Scientist: The target is a bacterial PIN domain-containing protein: MSFMKGGRVFLDTNVVVYAYDVSAGDKHSIAEDIIDGLWRSGVGIISVQVLTEFFVTITTKIPNPMDKDTVREIVRDFLKWDVVVNDGESILKAIDIHQRYQYSFRDSMIIQSAIKGNAALLLSEDLSDGQTIEGVRIRNPFVEITRTS

The starting nanobody is: QVQLVESGGGLVQPGGSLRLSCAASGFSSYSDSYSIMGWFRQAPGQGLEAVAAIEVEDGETYYADSVKGRFTISRDNSKNTLYLQMNSLRAEDTAVYYCAASYFLDFEYYVLFIYWGQGTLVTVSS

The predicted pose of the binder on its target:
Amino acid sequence: MSFMKGGRVFLDTNVVVYAYDVSAGDKHSIAEDIIDGLWRSGVGIISVQVLTEFFVTITTKIPNPMDKDTVREIVRDFLKWDVVVNDGESILKAIDIHQRYQYSFRDSMIIQSAIKGNAALLLSEDLSDGQTIEGVRIRNPFVEITRTS
Amino acid sequence: QVQLVESGGGLVQPGGSLRLSCAASGFSSYSDSYSIMGWFRQAPGQGLEAVAAIEVEDGETYYADSVKGRFTISRDNSKNTLYLQMNSLRAEDTAVYYCAASYFLDFEYYVLFIYWGQGTLVTVSS
Repeated sequence: MSFMKGGRVFLDTNVVVYAYDVSAGDKHSIAEDIIDGLWRSGVGIISVQVLTEFFVTITTKIPNPMDKDTVREIVRDFLKWDVVVNDGESILKAIDIHQRYQYSFRDSMIIQSAIKGNAALLLSEDLSDGQTIEGVRIRNPFVEITRTS
Repeated sequence: QVQLVESGGGLVQPGGSLRLSCAASGFSSYSDSYSIMGWFRQAPGQGLEAVAAIEVEDGETYYADSVKGRFTISRDNSKNTLYLQMNSLRAEDTAVYYCAASYFLDFEYYVLFIYWGQGTLVTVSS
């Protein structure tokens, strides 16, 4: 039996944004390393929703917004990953998650996307660290900075 | 930044031995960001295969079934160096070998390796 259980890793938007926001300090460094590692291993998953939120946030909402042509190239590279595309059934499943687990609808769509993509791990700053929903383990990769600093 | 640098690869005949080394640097004094280190390999036209791993704190070791009994992973805590002793090498062991370190340990569910070396080539050929 393999001791190193691997699986697909879904990234929530905040992790992707931190990887390109140089003003985010330690979170930038951690997120950058995570994405570089996922490029190496080939197990990264995102969704169309994550990419649309990433574009808006990184070009307009961070302290040092990125040039749109640069972000377009970054998005083009992310299209080489497994990109989850949601449909009407995705919405219905997200409503079920929203009602059962008390996440916002936006967060429920992210969780549903990770489930649809068969992720073992969903990385997010804003979701409940350590919760497992329908086989998807949710982790905040930045919680260790807070506890050890 | 964290850096991992492999060395020790080369050409060896079947039945031979090699020892790979991985020098790790750039970790902070509060670097719990790696709790397990490991060796992965990629043969031509194949995906990555986990070979061996070691827990940094406890020294517990883990091996793929294909290498168990032939390969030994070890770590020199004083030099922050990871080793892979490869004995009884076979042609199917031919691959680029990568050193890797985890960011965090969620051992029962998932181990995420995010720090990687650039690889060292091992060729086993008569």

Where do they meet?

Colleague: Every structure and binding effect here is computed, not measured. With both chains numbered sequentially, the binder's CDR3 loop spans the target's helical Asp33 and Ile34, a hydrophobic patch around Val9 and Leu121, and strand residues Arg137 and Arg139. CDR2 and the framework cover target Phe3 and Met4, and the framework also meets Arg40. Each trial changes the best design so far, the parent sequence.

Scientist: Is the p.Asp106Thr/p.Leu112Ile variant worse at binding than the parent sequence?

Colleague: Yes, it is predicted to be worse. In the parent's CDR3, Asp106 forms a salt bridge with target Arg137, and Leu112 grazes the hydrophobic patch. Losing the charge may matter, but the variant has no reliable pose to confirm that.

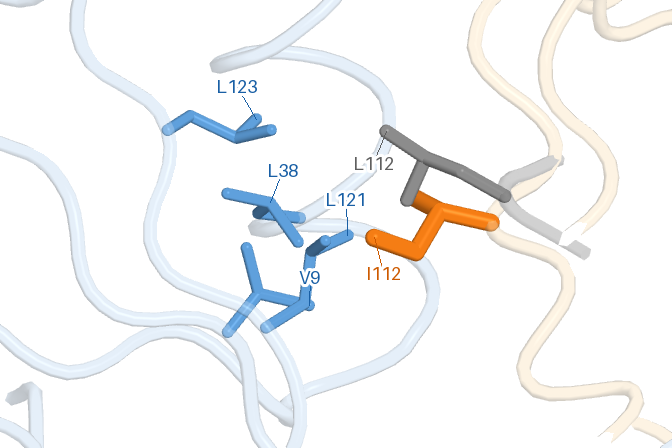
The p.Leu112Ile change, old side chain gray and new orange, with target Val9, Leu38, Leu121 and Leu123 in blue. Here and below, any dashes link polar atoms that lie close in one sampled model; the text goes by what most predictions agree on, which may be fewer bonds.

Scientist: Can you tell me whether p.Tyr62Val/p.Ile114Lys improves or worsens binding?

Colleague: It worsens predicted binding. Tyr62 in CDR2 rests against target Phe3, and Ile114 in CDR3 against Asp33 and Ile34. Valine removes an aromatic ring and lysine adds charge, so either could spoil the packing, though the new contacts are uncertain.

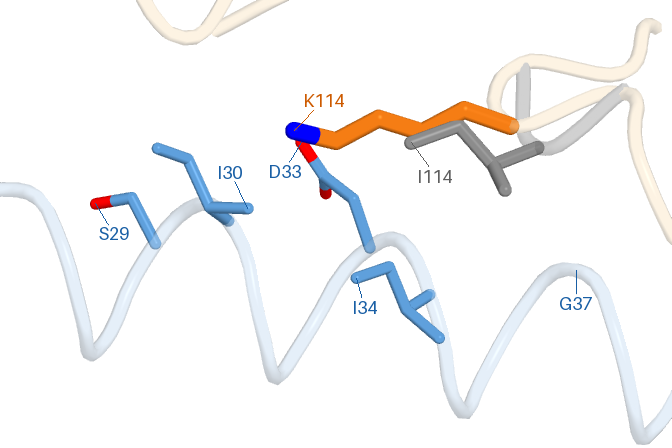
The p.Ile114Lys change, overlaid on the parent pose near target Asp33 and Ile34.

Scientist: Is p.Ala53Met/p.Val111Glu likely to hurt the interaction?

Colleague: Yes, it is expected to. Binder Ala53 lies against target Phe3, while Val111 brushes Lys5. Methionine might crowd the CDR2 contact, but the variant cannot be placed confidently.

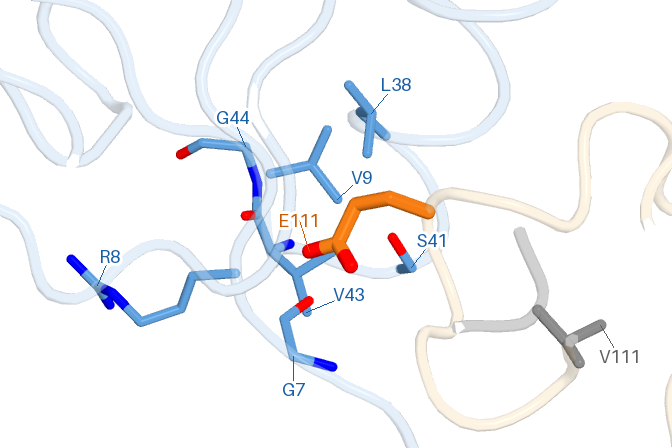
The p.Val111Glu change, overlaid on the parent pose with target Arg8, Val9 and Leu38.

Scientist: Briefly: p.Phe104Met/p.Asp106Glu/p.Ile114Asn and binding?

Colleague: Impaired, by prediction. In the parent, Phe104 lies against target Arg139, Asp106 pairs with Arg137, and Ile114 covers Ile34. Glutamate keeps the charge, but methionine lacks a flat ring and asparagine is polar. Without a dependable pose, the cause stays open.

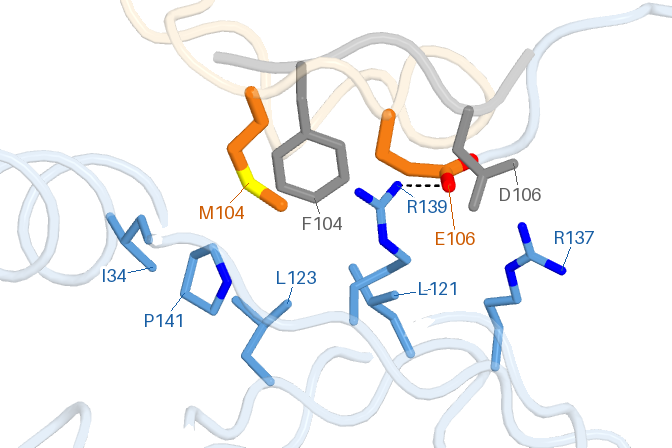
The p.Phe104Met/p.Asp106Glu changes with target Arg137, Arg139 and Pro141.

Scientist: Suppose someone swaps in p.Glu55Asp/p.Tyr110Leu. Is that an upgrade?

Colleague: No, a predicted downgrade. Binder Glu55 has no steady contact, whereas Tyr110 nestles against target Gly6, Gly7, Val9, Ala120 and Leu121 and hydrogen-bonds to the Gly7 backbone. Leucine's side chain cannot make that bond, though where the variant sits is unclear.

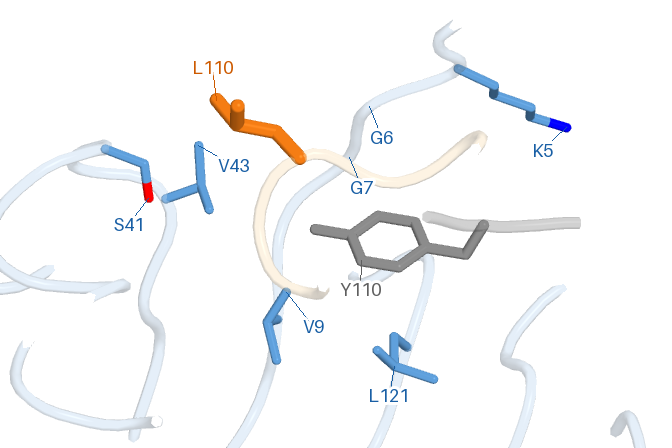
The p.Tyr110Leu change, overlaid on the parent pose near target Gly6, Gly7 and Val9.

Scientist: Does p.Tyr62Asn/p.Asp106Thr/p.Tyr109Arg bind worse than the parent sequence?

Colleague: Yes, it is modelled as worse, with no settled pose. It gives up the ring against target Phe3 and the salt bridge to Arg137. Binder Tyr109 only skims target Lys5 and Arg137, but an arginine there could be repelled by both.

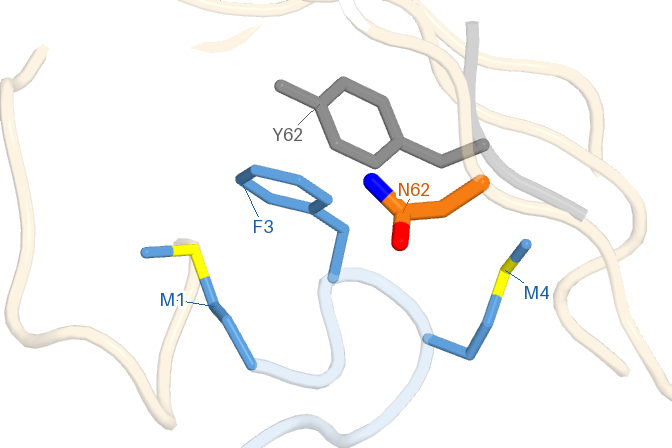
The p.Tyr62Asn change with target Met1, Phe3 and Met4.

Scientist: Does p.Tyr62Met/p.Ile114Lys/p.Tyr115Lys improve or worsen binding?

Colleague: It worsens computed binding. Binder Tyr62 contacts target Phe3, and Ile114 and Tyr115 both lean on Asp33. Lysines might seem suited to that acid, yet no trustworthy pose emerges, perhaps because the packing matters more than charge.

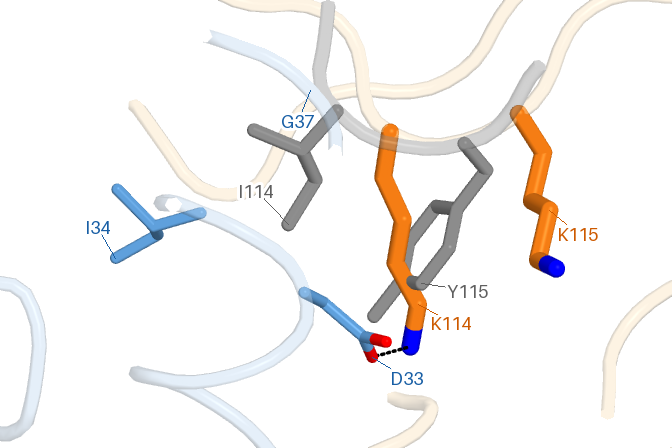
The p.Ile114Lys/p.Tyr115Lys changes with target Asp33, Ile34 and Gly37.

Scientist: Is p.Ser35Asn/p.Glu108Gly/p.Phe113Trp likely to hurt the interaction?

Colleague: No, it is predicted to help, and this becomes the parent sequence. Binder position 35 has no steady contact either way, and Gly108 just reaches target Met1, where glutamate has no regular partner. Phe113 rests on target Met4, while Trp113 only grazes Phe3 and Gly37.

The benefit may be indirect: binder Asp106 gains contact with target Arg139, Tyr115 a hydrogen bond to Asp33, and Trp116 contact with Ser41, although Tyr110 leaves Gly6. No single change can be credited.

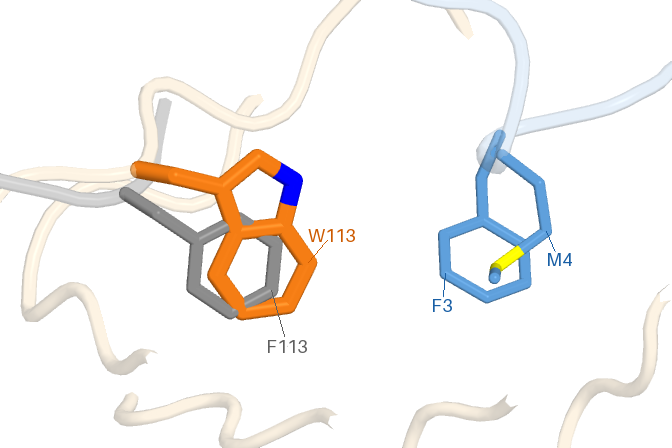
The p.Phe113Trp change with target Phe3 and Met4.

Scientist: Briefly: p.Leu112Ile/p.Ile114Ala and binding?

Colleague: Severely impaired, by prediction. Binder Leu112 now fits against target Val9, Ile34 and Leu121, with Ile114 against Asp33 and Ile34. Rebranching one side chain and shortening the other plausibly loosens this hydrophobic cluster, but the variant's placement is unreliable.

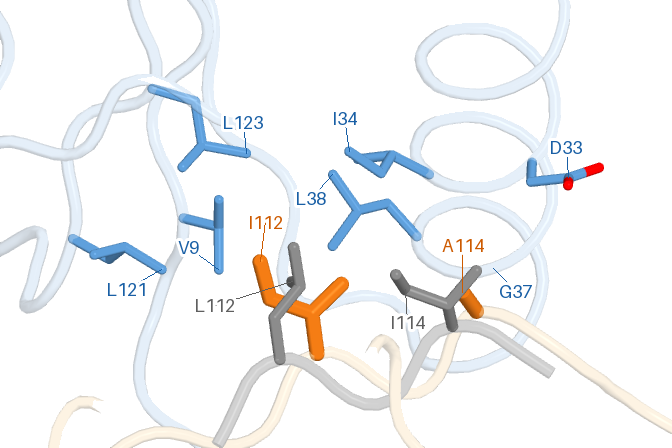
The p.Leu112Ile/p.Ile114Ala changes with target Val9, Asp33, Ile34 and Leu121.

Scientist: Suppose someone swaps in p.Leu105Tyr/p.Tyr110Pro. Is that an upgrade?

Colleague: Yes, a large predicted upgrade, and both changes join the parent sequence. Binder Leu105 has no steady contact, but Tyr105 meets target Phe3, a suitable aromatic partner. Pro110 sits against target Gly6 and Ala120, replacing tyrosine's contacts with Gly7 and Ala120, and may stiffen CDR3.

Elsewhere, CDR1 engages, with Ser29 hydrogen-bonding to target Asp26 and Tyr30 meeting Asp33. Binder Ala50 reaches Lys5, while Asp106 loses its packing against Arg139. The trial does not separate the two changes.

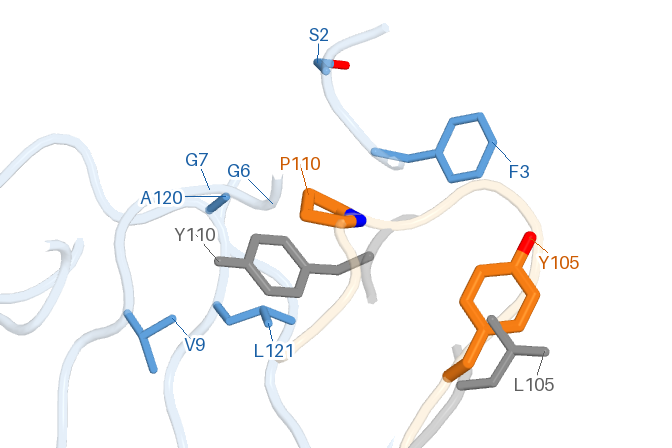
The p.Leu105Tyr/p.Tyr110Pro changes with target Phe3, Gly6 and Ala120.

Scientist: Is p.Asp32Leu/p.Tyr109Asp worse at binding than this parent sequence?

Colleague: Yes, far worse in the prediction, with no convincing pose. Binder Asp32 has no steady contact, but Tyr109 now lies along target Arg137 and hydrogen-bonds to it. Aspartate may be too short to replace that ring, though the CDR1 change could also contribute.

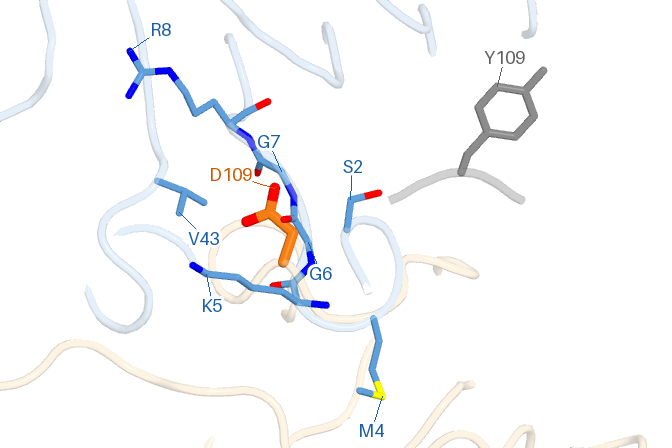
The p.Tyr109Asp change, overlaid on the parent pose with target Met4, Lys5 and Arg8.

Scientist: Does p.Phe104Leu/p.Ile114Val/p.Tyr115Leu improve or worsen binding?

Colleague: Neither; the prediction looks neutral, so the parent sequence stays. Binder Phe104 spans target Arg139, Asn140 and Pro141, while Leu104 keeps Pro141 and hydrogen-bonds to Arg139 through its own backbone. Val114 retains isoleucine's contacts with Asp33 and Ile34. Leu115 loses the hydrogen bond to Asp33 and scarcely reaches it, and CDR1 sheds some contacts. Staying hydrophobic may be what makes these changes tolerable.

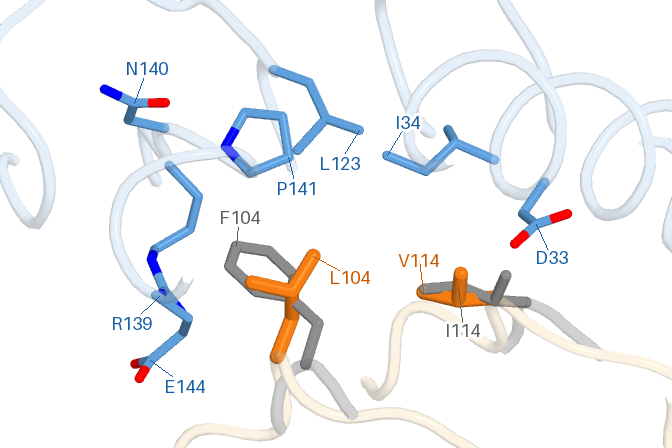
The p.Phe104Leu/p.Ile114Val changes with target Asp33, Ile34, Arg139 and Pro141.

Scientist: Is p.Phe104Gln/p.Tyr109Glu/p.Tyr115Met likely to hurt the interaction?

Colleague: Yes, it is expected to hurt badly. Gln104 hydrogen-bonds to target Arg139 and the Asn140 backbone, and Glu109 forms salt bridges with Arg137 and Arg139. However, phenylalanine's contact with Pro141 goes, Met115 touches Asp33 without tyrosine's hydrogen bond, and CDR1 loses contacts. The new polar bonds may not repay those losses and the cost of shedding water.

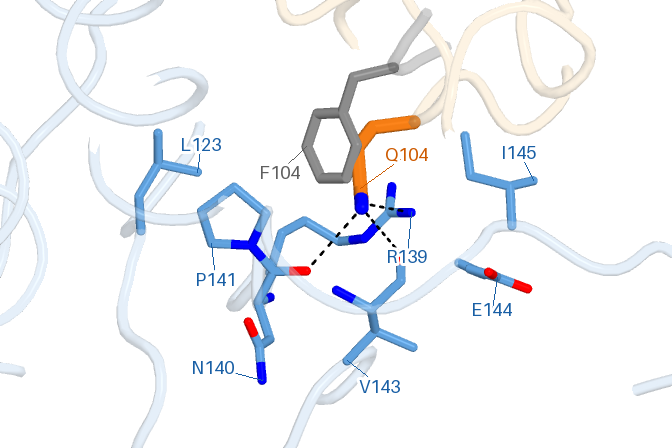
The p.Phe104Gln change with target Arg139, Asn140 and Pro141.

Scientist: Briefly: p.Ser29Arg/p.Val111His/p.Tyr115Arg and binding?

Colleague: Predicted binding falls sharply. Binder Ser29 and Tyr115 hydrogen-bond to target Asp26 and Asp33 respectively, while Val111 nestles against Phe3 with a backbone-to-backbone hydrogen bond. The replacements may fit poorly despite arginine's complementary charge, but their contacts are unresolved.

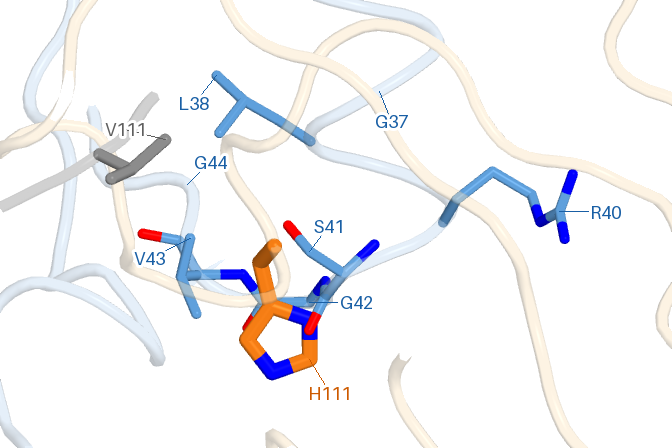
The p.Val111His change, overlaid on the parent pose with target Leu38, Arg40 and Ser41.

Scientist: Suppose someone swaps in p.Tyr103Arg/p.Tyr109Asp. Is that an upgrade?

Colleague: No, a computed downgrade, and the pose shifts. Binder Tyr103 rests on target Glu144, whereas Arg103 meets Ile30 and hydrogen-bonds to the Pro141 backbone. Asp109 trades tyrosine's packing and hydrogen bond with Arg137 for a salt bridge. These new bonds apparently fail to compensate.

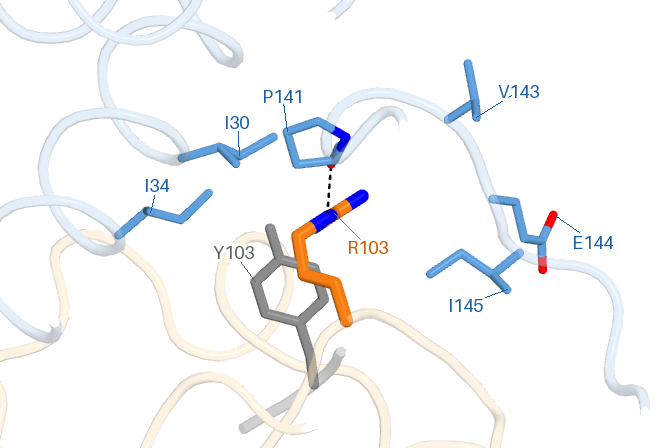
The p.Tyr103Arg change with target Ile30, Pro141 and Glu144.

Scientist: Which design is best overall?

Colleague: The one carrying p.Ser35Asn/p.Leu105Tyr/p.Glu108Gly/p.Tyr110Pro/p.Phe113Trp. It is predicted to bind far better than the start, with moderate confidence in its interface: QVQLVESGGGLVQPGGSLRLSCAASGFSSYSDSYNIMGWFRQAPGQGLEAVAAIEVEDGETYYADSVKGRFTISRDNSKNTLYLQMNSLRAEDTAVYYCAASYFYDFGYPVLWIYWGQGTLVTVSS

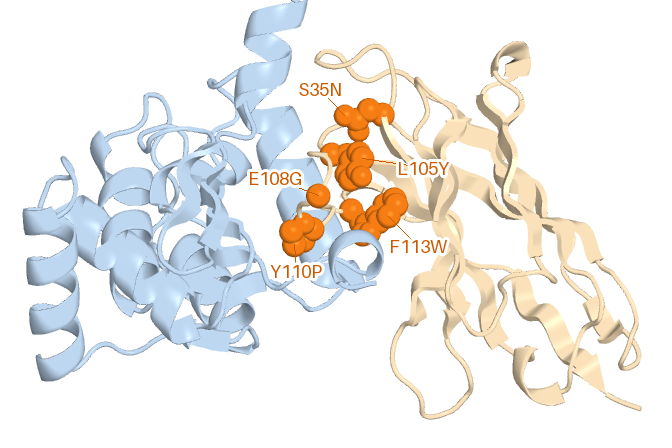
The final complex, target pale blue and binder pale orange, with changed side chains as orange spheres.

Scientist: What does this target want from a binder?

Colleague: The predictions favor hydrophobic packing with selected polar contacts around it. Binder Leu112 and Ile114 cover the surface around target Val9 and Ile34, while the rings of Tyr62 and Tyr105 join Val111 at Phe3. Tyr105 and Pro110 are favored as a pair, and Asn35, Gly108 and Trp113 as a group.

At target Arg137 and Arg139, the preferred arrangement is an acid at binder position 106, tyrosine at 109 and a hydrophobic side chain at 104. Binder Ser29, Tyr30 and Tyr115 supply hydrogen bonds to the helix carrying Asp26 and Asp33, and framework Trp116 and Gly117 hold Arg40.

The predictions disfavor variants with charge at 109, alanine or a polar residue at 114, a base at 115, or no ring at 62, although each of those comes with other changes. An opposite charge alone appears a poor substitute for a side chain that already packs well.